Designing a minibinder against a peptidase C51 domain-containing protein

Our target is a peptidase C51 domain-containing protein from Chromatiaceae.

Target sequence: MGLKWQCVEFARRWLVERRGLDFASVATAADIWDEVQVYRDLEDGREWLVTSHPNGSPLPPKPGDLFVYGRGYRGTGHVAVVVEVAKDRGWLAIAEQNFDNRPWPGTYARRLPLVRHTGVSGVGWWVLDAYLIGWKRAVDPGLAE

Starting minibinder: MTFEEKKRRVEAALAFFRAVLAEGDESSEIRESIEKLIARLEEALEGAERATSERRRRYFERSIDRLLELAIVLEDELRRR

In silico complex, binder last:
């Protein structure tokens, strides 16, 4: 029985250490989807807009995105960090704290199938993992201009 | 789509995925994806059938809708192989 916030705190720590960004507290991992709309830049206090891309989005995942899972996943949801994307080989890798309570993904990263699918609504990118809502992405304020 | 239509679609997907697993030709990542999806579809269908309120029933029916979207993509991928 692990702590229900282990995955959230892993994702926060990853963003803090690798990107210098932080996000406000949430009650559960699933709440990240609707509640996290900005990250705070720890160096200068600027807020970075966080955009939401549902699974099946025309914009594929990128390294640094957060994968957010809905409450169907253990009642509280789950969150993981995208660390590598191999679109042409049909997979991506996520880092998460779901195994052995390790604080870092340095010992392993889990691969997930990533598929480009043409449906009735057009082309979309699907990650084949149940209950994944989609991916959250920080937008550099300089690039939004 | 009525609940009975959703149930029939879930049952068809489960039958297909179980048949694919029985053949044993898929990579470990695809097999894991299939196994997870089966479990979640079964859980959502059971939840919808046992729900004691309309709010709870609708929650599980929406879960089925999302899982079936993923199931269609996975079925198409598996048939391409």
């Amino acid at each position: 029985m692990g702590l229900k916030w282990q995955c959230v705190e892993f994702a926060r720590r990853w963003l803090v250490e690798r990107r210098g960004l932080d996000f406000a507290s949430v009650a559960t991992a699933a709440d990240i989807w609707d509640e996290v709309q900005v990250y705070r830049d720890l160096e200068d206090g600027r807020e970075w807009l966080v955009t939401s891309h549902p699974n099946g989005s025309p914009l594929p995942p990128k390294p640094g995105d957060l994968f957010v899972y809905g409450r169907g996943y253990r009642g509280t949801g789950h969150v993981a960090v995208v660390v590598e994307v191999a679109k042409d080989r049909g997979w991506l890798a996520i880092a998460e704290q779901n195994f052995d309570n390790r604080p870092w993904p340095g010992t392993y990263a889990r691969r997930l199938p990533l598929v480009r699918h043409t449906g009735v609504s057009g082309v979309g990118w699907w990650v084949l993992d149940a209950y994944l809502i989609g991916w959250k992405r920080a937008v550099d304020p300089g690039l939004a201009e | 789509m009525t609940f009975e239509e959703k149930k029939r679609r879930v049952e068809a997907a489960l039958a297909f995925f179980r048949a694919v697993l029985a053949e044993g030709d898929e990579s470990s990542e695809i097999r894991e994806s299939i196994e997870k999806l089966i479990a979640r579809l079964e859980e959502a269908l059971e939840g919808a059938e046992r729900a004691t309120s309309e709010r709870r029933r609708r929650y599980f029916e929406r879960s089925i809708d999302r899982l079936l979207e993923l199931a269609i993509v996975l079925e198409d991928e598996l048939r391409r192989r």

Every structure and binding outcome here is a computed prediction, and none comes from an experiment.

We begin with E49L, in the binder's second helix, and predicted binding is essentially unchanged. Neither glutamate nor leucine keeps in touch with the target here, although elsewhere binder D76 stops packing against target H117. The starting design remains the reference, our best design so far and the one each step builds on.

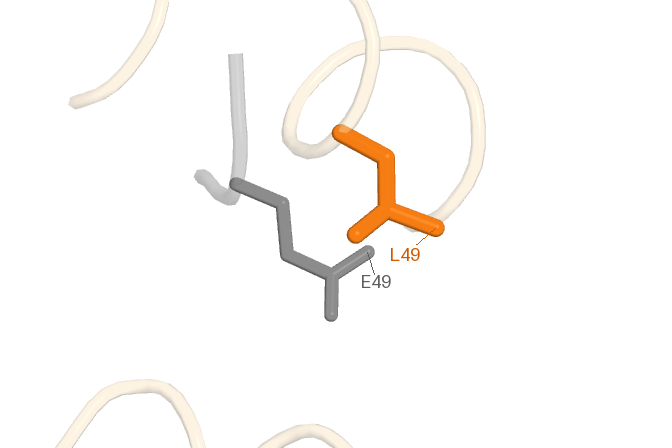
E49L has no target residue near enough to draw; close-ups show the old side chain in gray, the new one in orange and target residues in blue. Dashes in these pictures mark polar contacts in a single prediction; the text goes by what most predictions agree on, which may be fewer bonds.

Next comes S33D, in the same helix, and it brings a large predicted loss. The serine hydrogen-bonds to the backbone of target L128, whereas the aspartate variant cannot be placed on the target with confidence. A larger, charged group probably sits badly against that backbone and its nonpolar surroundings. We keep serine.

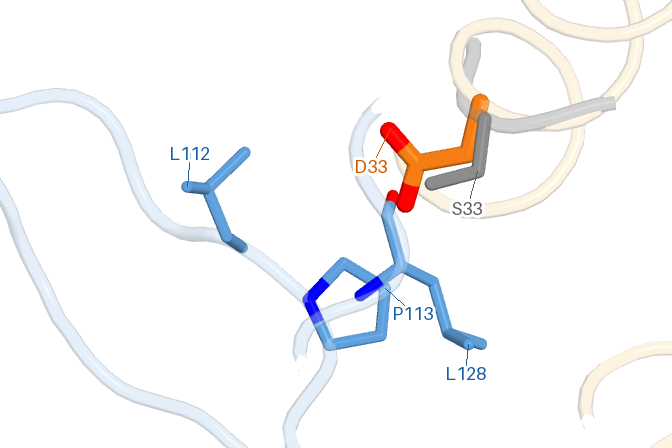
S33D, with the variant laid onto the earlier pose, beside target L112, P113 and L128.

Further along that helix, R40Q reduces predicted binding. Glutamine rests against target A130 and Y131 just as arginine does, and binder Y59 even gains packing with target R71. These contacts don't explain the loss, and the swap is dropped.

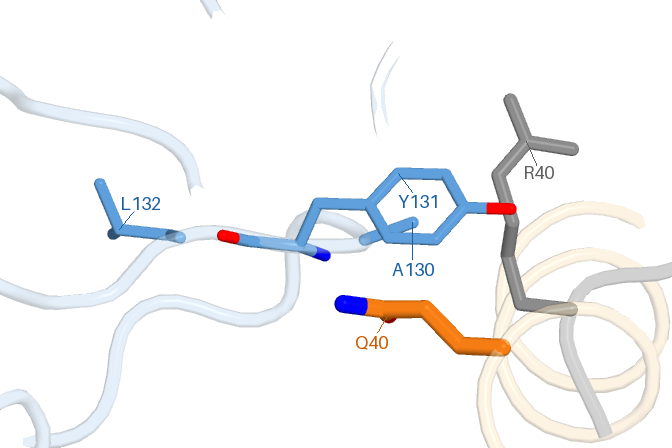
R40Q with target A130, Y131 and L132.

Turning to the third helix, D76H scores below the reference. The aspartate both hydrogen-bonds to target H117 and packs against it, while histidine only grazes it. Losing that polar pairing is the likely cost, so aspartate stays.

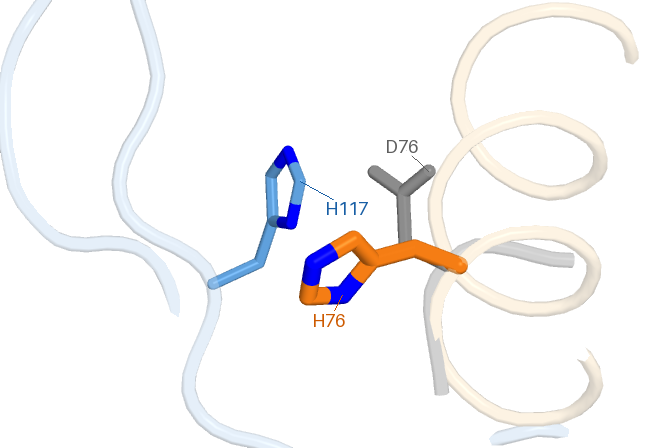
D76H beside target H117.

Now we make K36R and E77H together, and predicted binding is improved. In the second helix, arginine keeps lysine's salt bridge to target D129, still near the positive charge of target R110. In the third, histidine lies against target V115 as glutamate does. The partners are the same, and we cannot credit either swap alone. Both enter the new reference.

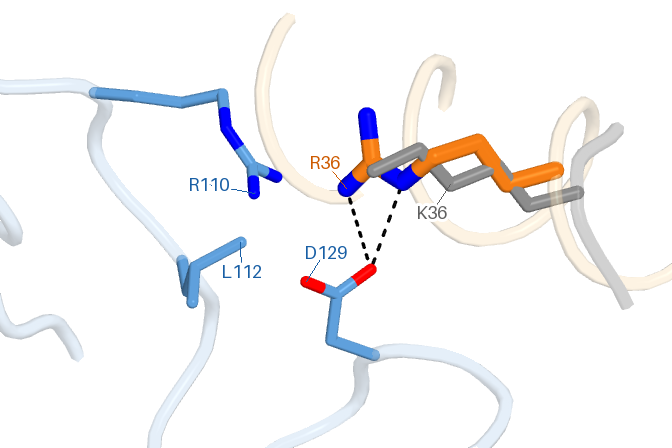
K36R with target R110, L112 and D129.

Pairing S63M with V73Q, both in the third helix, gives a large predicted loss. In the reference, binder S63 meets target Y131, and binder V73 sits against target H117 and W126. The variant has no reliable bound arrangement. A polar amide may suit those two rings less well than compact valine, but methionine could also contribute. Neither swap is kept.

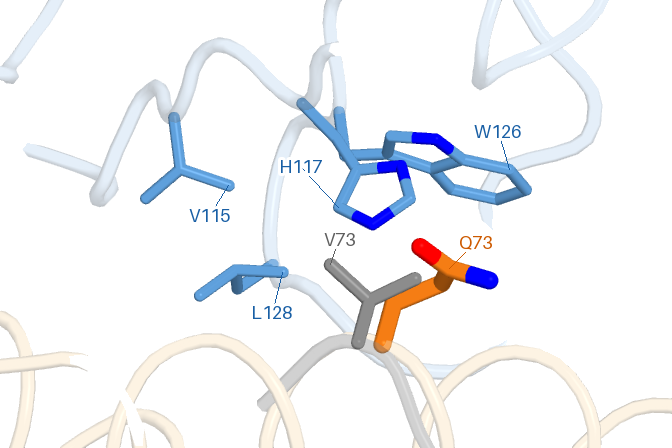
V73Q among target V115, H117, W126 and L128.

With E29Q and L67Q, the design scores far below the reference. Binder position 29, in the second helix, keeps target R111 but loses P113. Position 67, in the third, keeps target Y131 but loses A130. Packing thins in two places at once, so we cannot divide the blame, and we discard both.

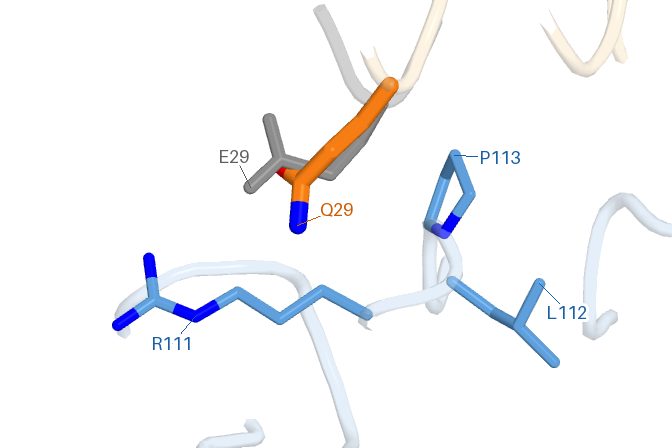
E29Q with target R111, L112 and P113.

On its own, L67D is predicted to be harmful. Leucine covers A130 and Y131 on a target loop, while aspartate holds no lasting contact, and binder D76 also loses its packing with target H117. That loop's methyl group and aromatic ring seem to prefer a nonpolar partner. Leucine stays.

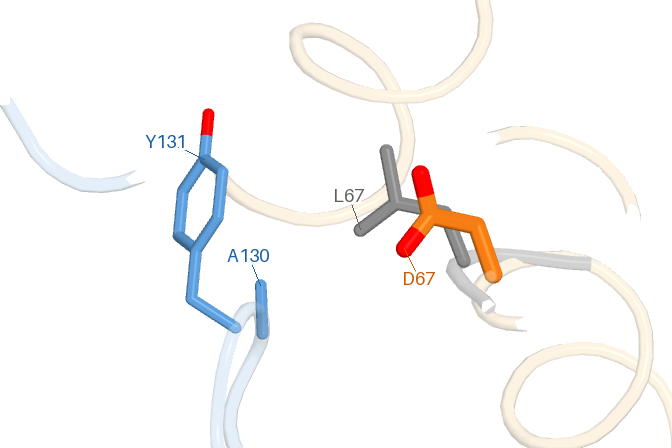
L67D beside target A130 and Y131.

The next step combines Y59F and L70Y in the third helix, and predicted binding is greatly reduced. In the reference, binder Y59 hydrogen-bonds to the backbone of target R71, and binder L70 nestles against target L128 and D129. The variant's placement is uncertain. Phenylalanine lacks tyrosine's hydroxyl, and a ring may crowd the space leucine fills, so either swap could be responsible. We keep neither.

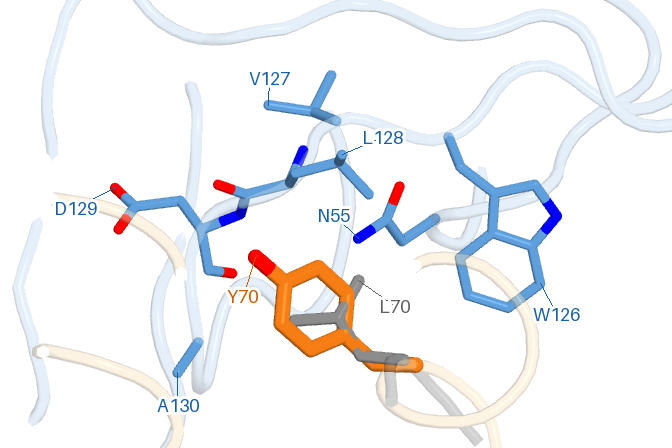
L70Y with target N55 and the stretch from W126 to A130.

We return to R40Q, now alongside binder R36 and H77, and see a large predicted loss. Glutamine stays against target Y131 and hydrogen-bonds to its backbone, but gives up target A130, while binder D76 loses packing with target H117. The new bond apparently cannot make up for removing arginine, and the reference stands.

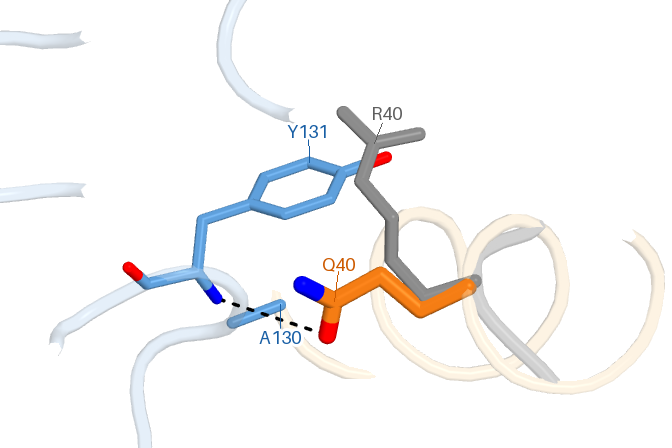
R40Q, with the old binder laid onto the new pose, beside target A130 and Y131.

E29N leaves predicted binding about the same. Glutamate reaches both R111 and P113 on a target strand, while the shorter asparagine touches only P113. This suggests that the binder needs neither a negative charge here nor the contact with target R111. With no gain, we retain glutamate.

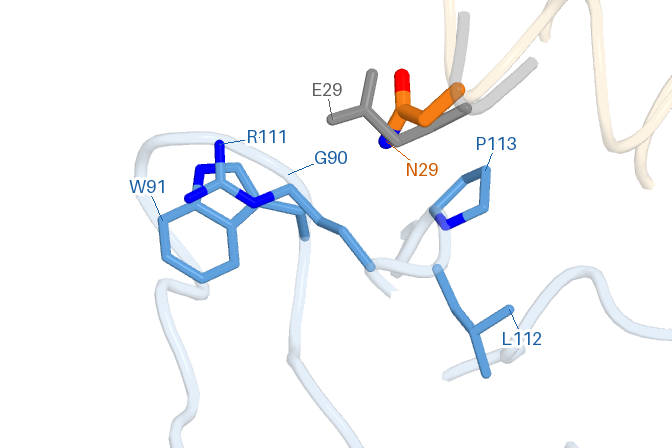
E29N near target W91, R111, L112 and P113.

S63K is predicted to be harmless. Lysine preserves serine's contact with target Y131 and also reaches target G72. There seems to be room for a long side chain by these loops, but the added contact brings no clear benefit, and serine stays.

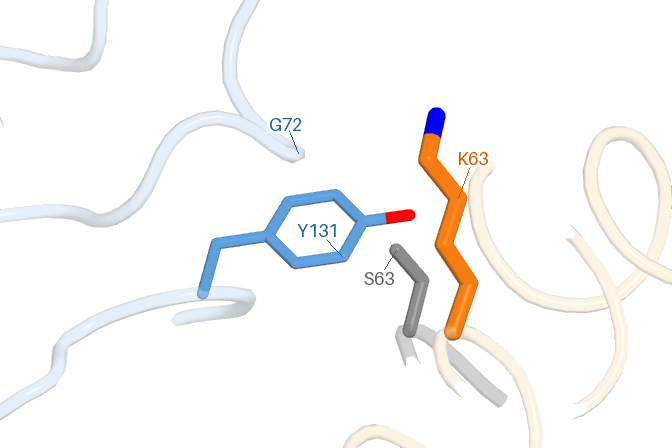
S63K with target G72 and Y131.

Back in the second helix, L37D scores about level with the reference. Leucine makes no consistent contact with the target, and aspartate merely brushes target A130. The position is probably peripheral enough to tolerate a charge. The swap is not carried forward.

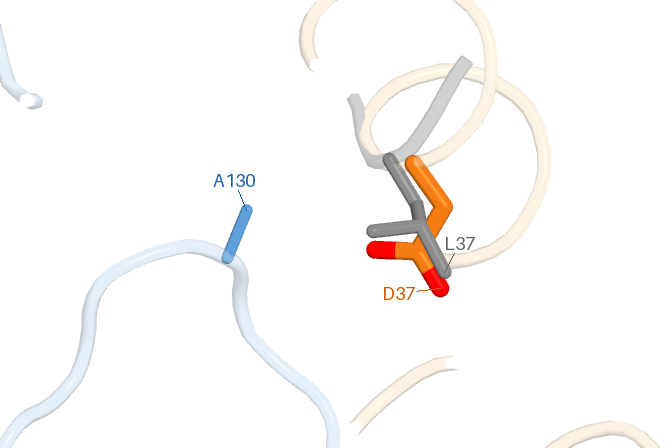
L37D beside target A130.

With E29F, predicted binding is essentially unchanged. The ring keeps glutamate's partners, target R111 and P113, and adds target W91 and L112. Touching more of the target does not necessarily produce a predicted gain, and the reference keeps glutamate.

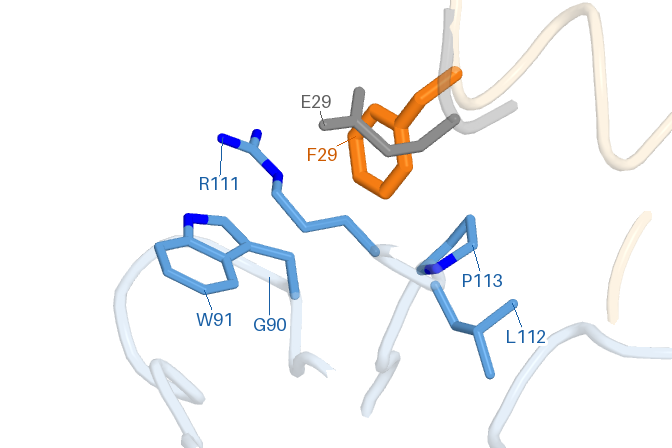
E29F near target W91, R111, L112 and P113.

Now S33A, which is predicted to be helpful. Serine lies against target P113 and L128 and hydrogen-bonds to the latter's backbone. Alanine gives up that bond and rests on P113. Taken with the aspartate result, this suggests a snug site that favors a small nonpolar group, where a hydroxyl's bond may not repay the cost of leaving water. Alanine joins the reference.

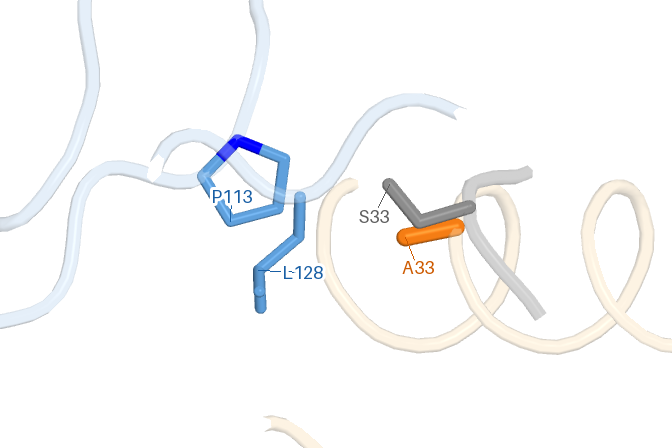
S33A with target P113 and L128.

On this new background, R40Q greatly reduces predicted binding. Both side chains meet target A130 and Y131, and binder L74 gains packing against target L128. Nothing in those contacts accounts for so large a drop. Arginine stays.

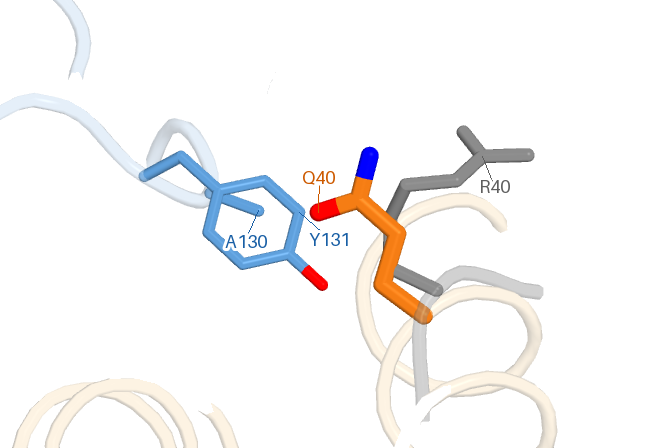
R40Q beside target A130 and Y131.

In the third helix, L74T scores above the reference. Threonine, like leucine, only skims target L128. The differences lie elsewhere: binder L70 gains contact with target W126, while binder Y59 stops packing against target R71. The smaller residue may let the helix settle differently against the target's strand. We carry T74 into the reference.

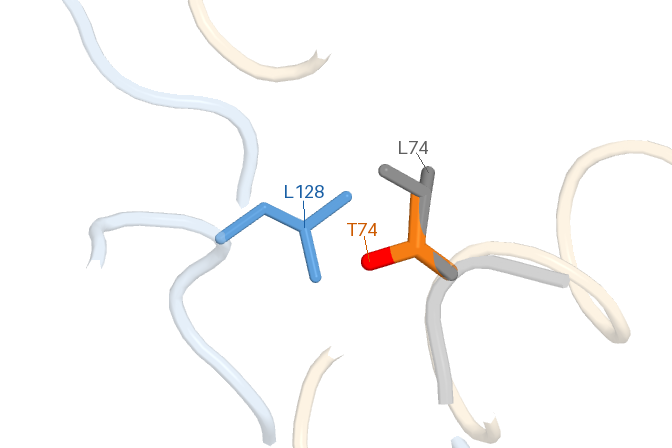
L74T beside target L128.

With T74 in place, R40Q gives a large predicted loss. Glutamine still contacts target A130 and Y131, but binder S63 loses its hold on Y131. Since glutamine does worse on every background tried, arginine's length or charge probably matters, although no salt bridge appears. The swap is rejected.

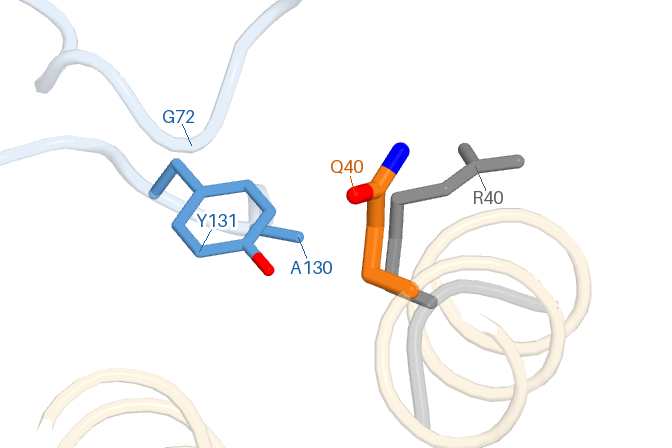
R40Q with target G72, A130 and Y131.

The best design therefore carries S33A, K36R, L74T and E77H. Its predicted binding is greatly improved over the start, and its interface is modelled with confidence.

Final sequence: MTFEEKKRRVEAALAFFRAVLAEGDESSEIREAIERLIARLEEALEGAERATSERRRRYFERSIDRLLELAIVTEDHLRRR

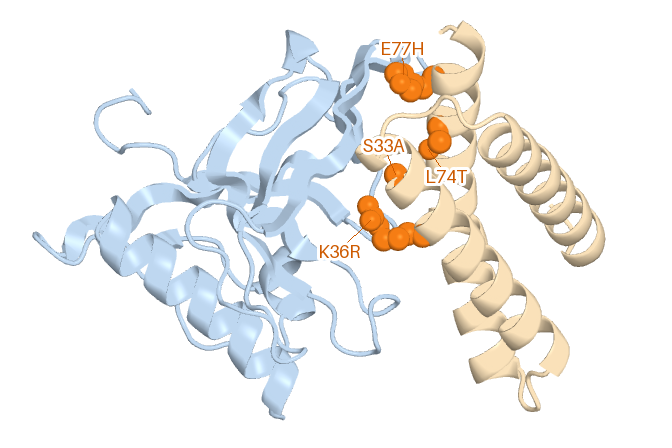
The final complex, with the target in pale blue, the binder in pale orange and side chains that differ from the start as orange spheres.

So what does this target want? The predictions favor two helices laid against its strands and neighboring loops. In the binder's second helix, they favor a small nonpolar residue at 33, which in the final model touches both target P113 and L128, and arginine at 40 against target A130 and Y131. Binder I30 also rests on target P113, and a positive side chain at 36 pairs with target D129.

In the third helix, they favor leucine at 67 against target A130 and Y131, aspartate at 76 to bond with target H117, and threonine over leucine at 74. Binder E69, L70 and V73 gather around target W126, and binder Y59 bonds to the backbone of target R71. The support for binder R36, Y59, L70, V73 and H77 comes only from paired swaps, so their individual preferences are less certain.

Binder positions 29, 37, 49 and 63 tolerate the single swaps tried, without predicted gain. The predictions argue against aspartate at 33 or 67, glutamine at 40 and histidine at 76, and, more tentatively, against a bulky ring at 70 or a polar side chain at 73.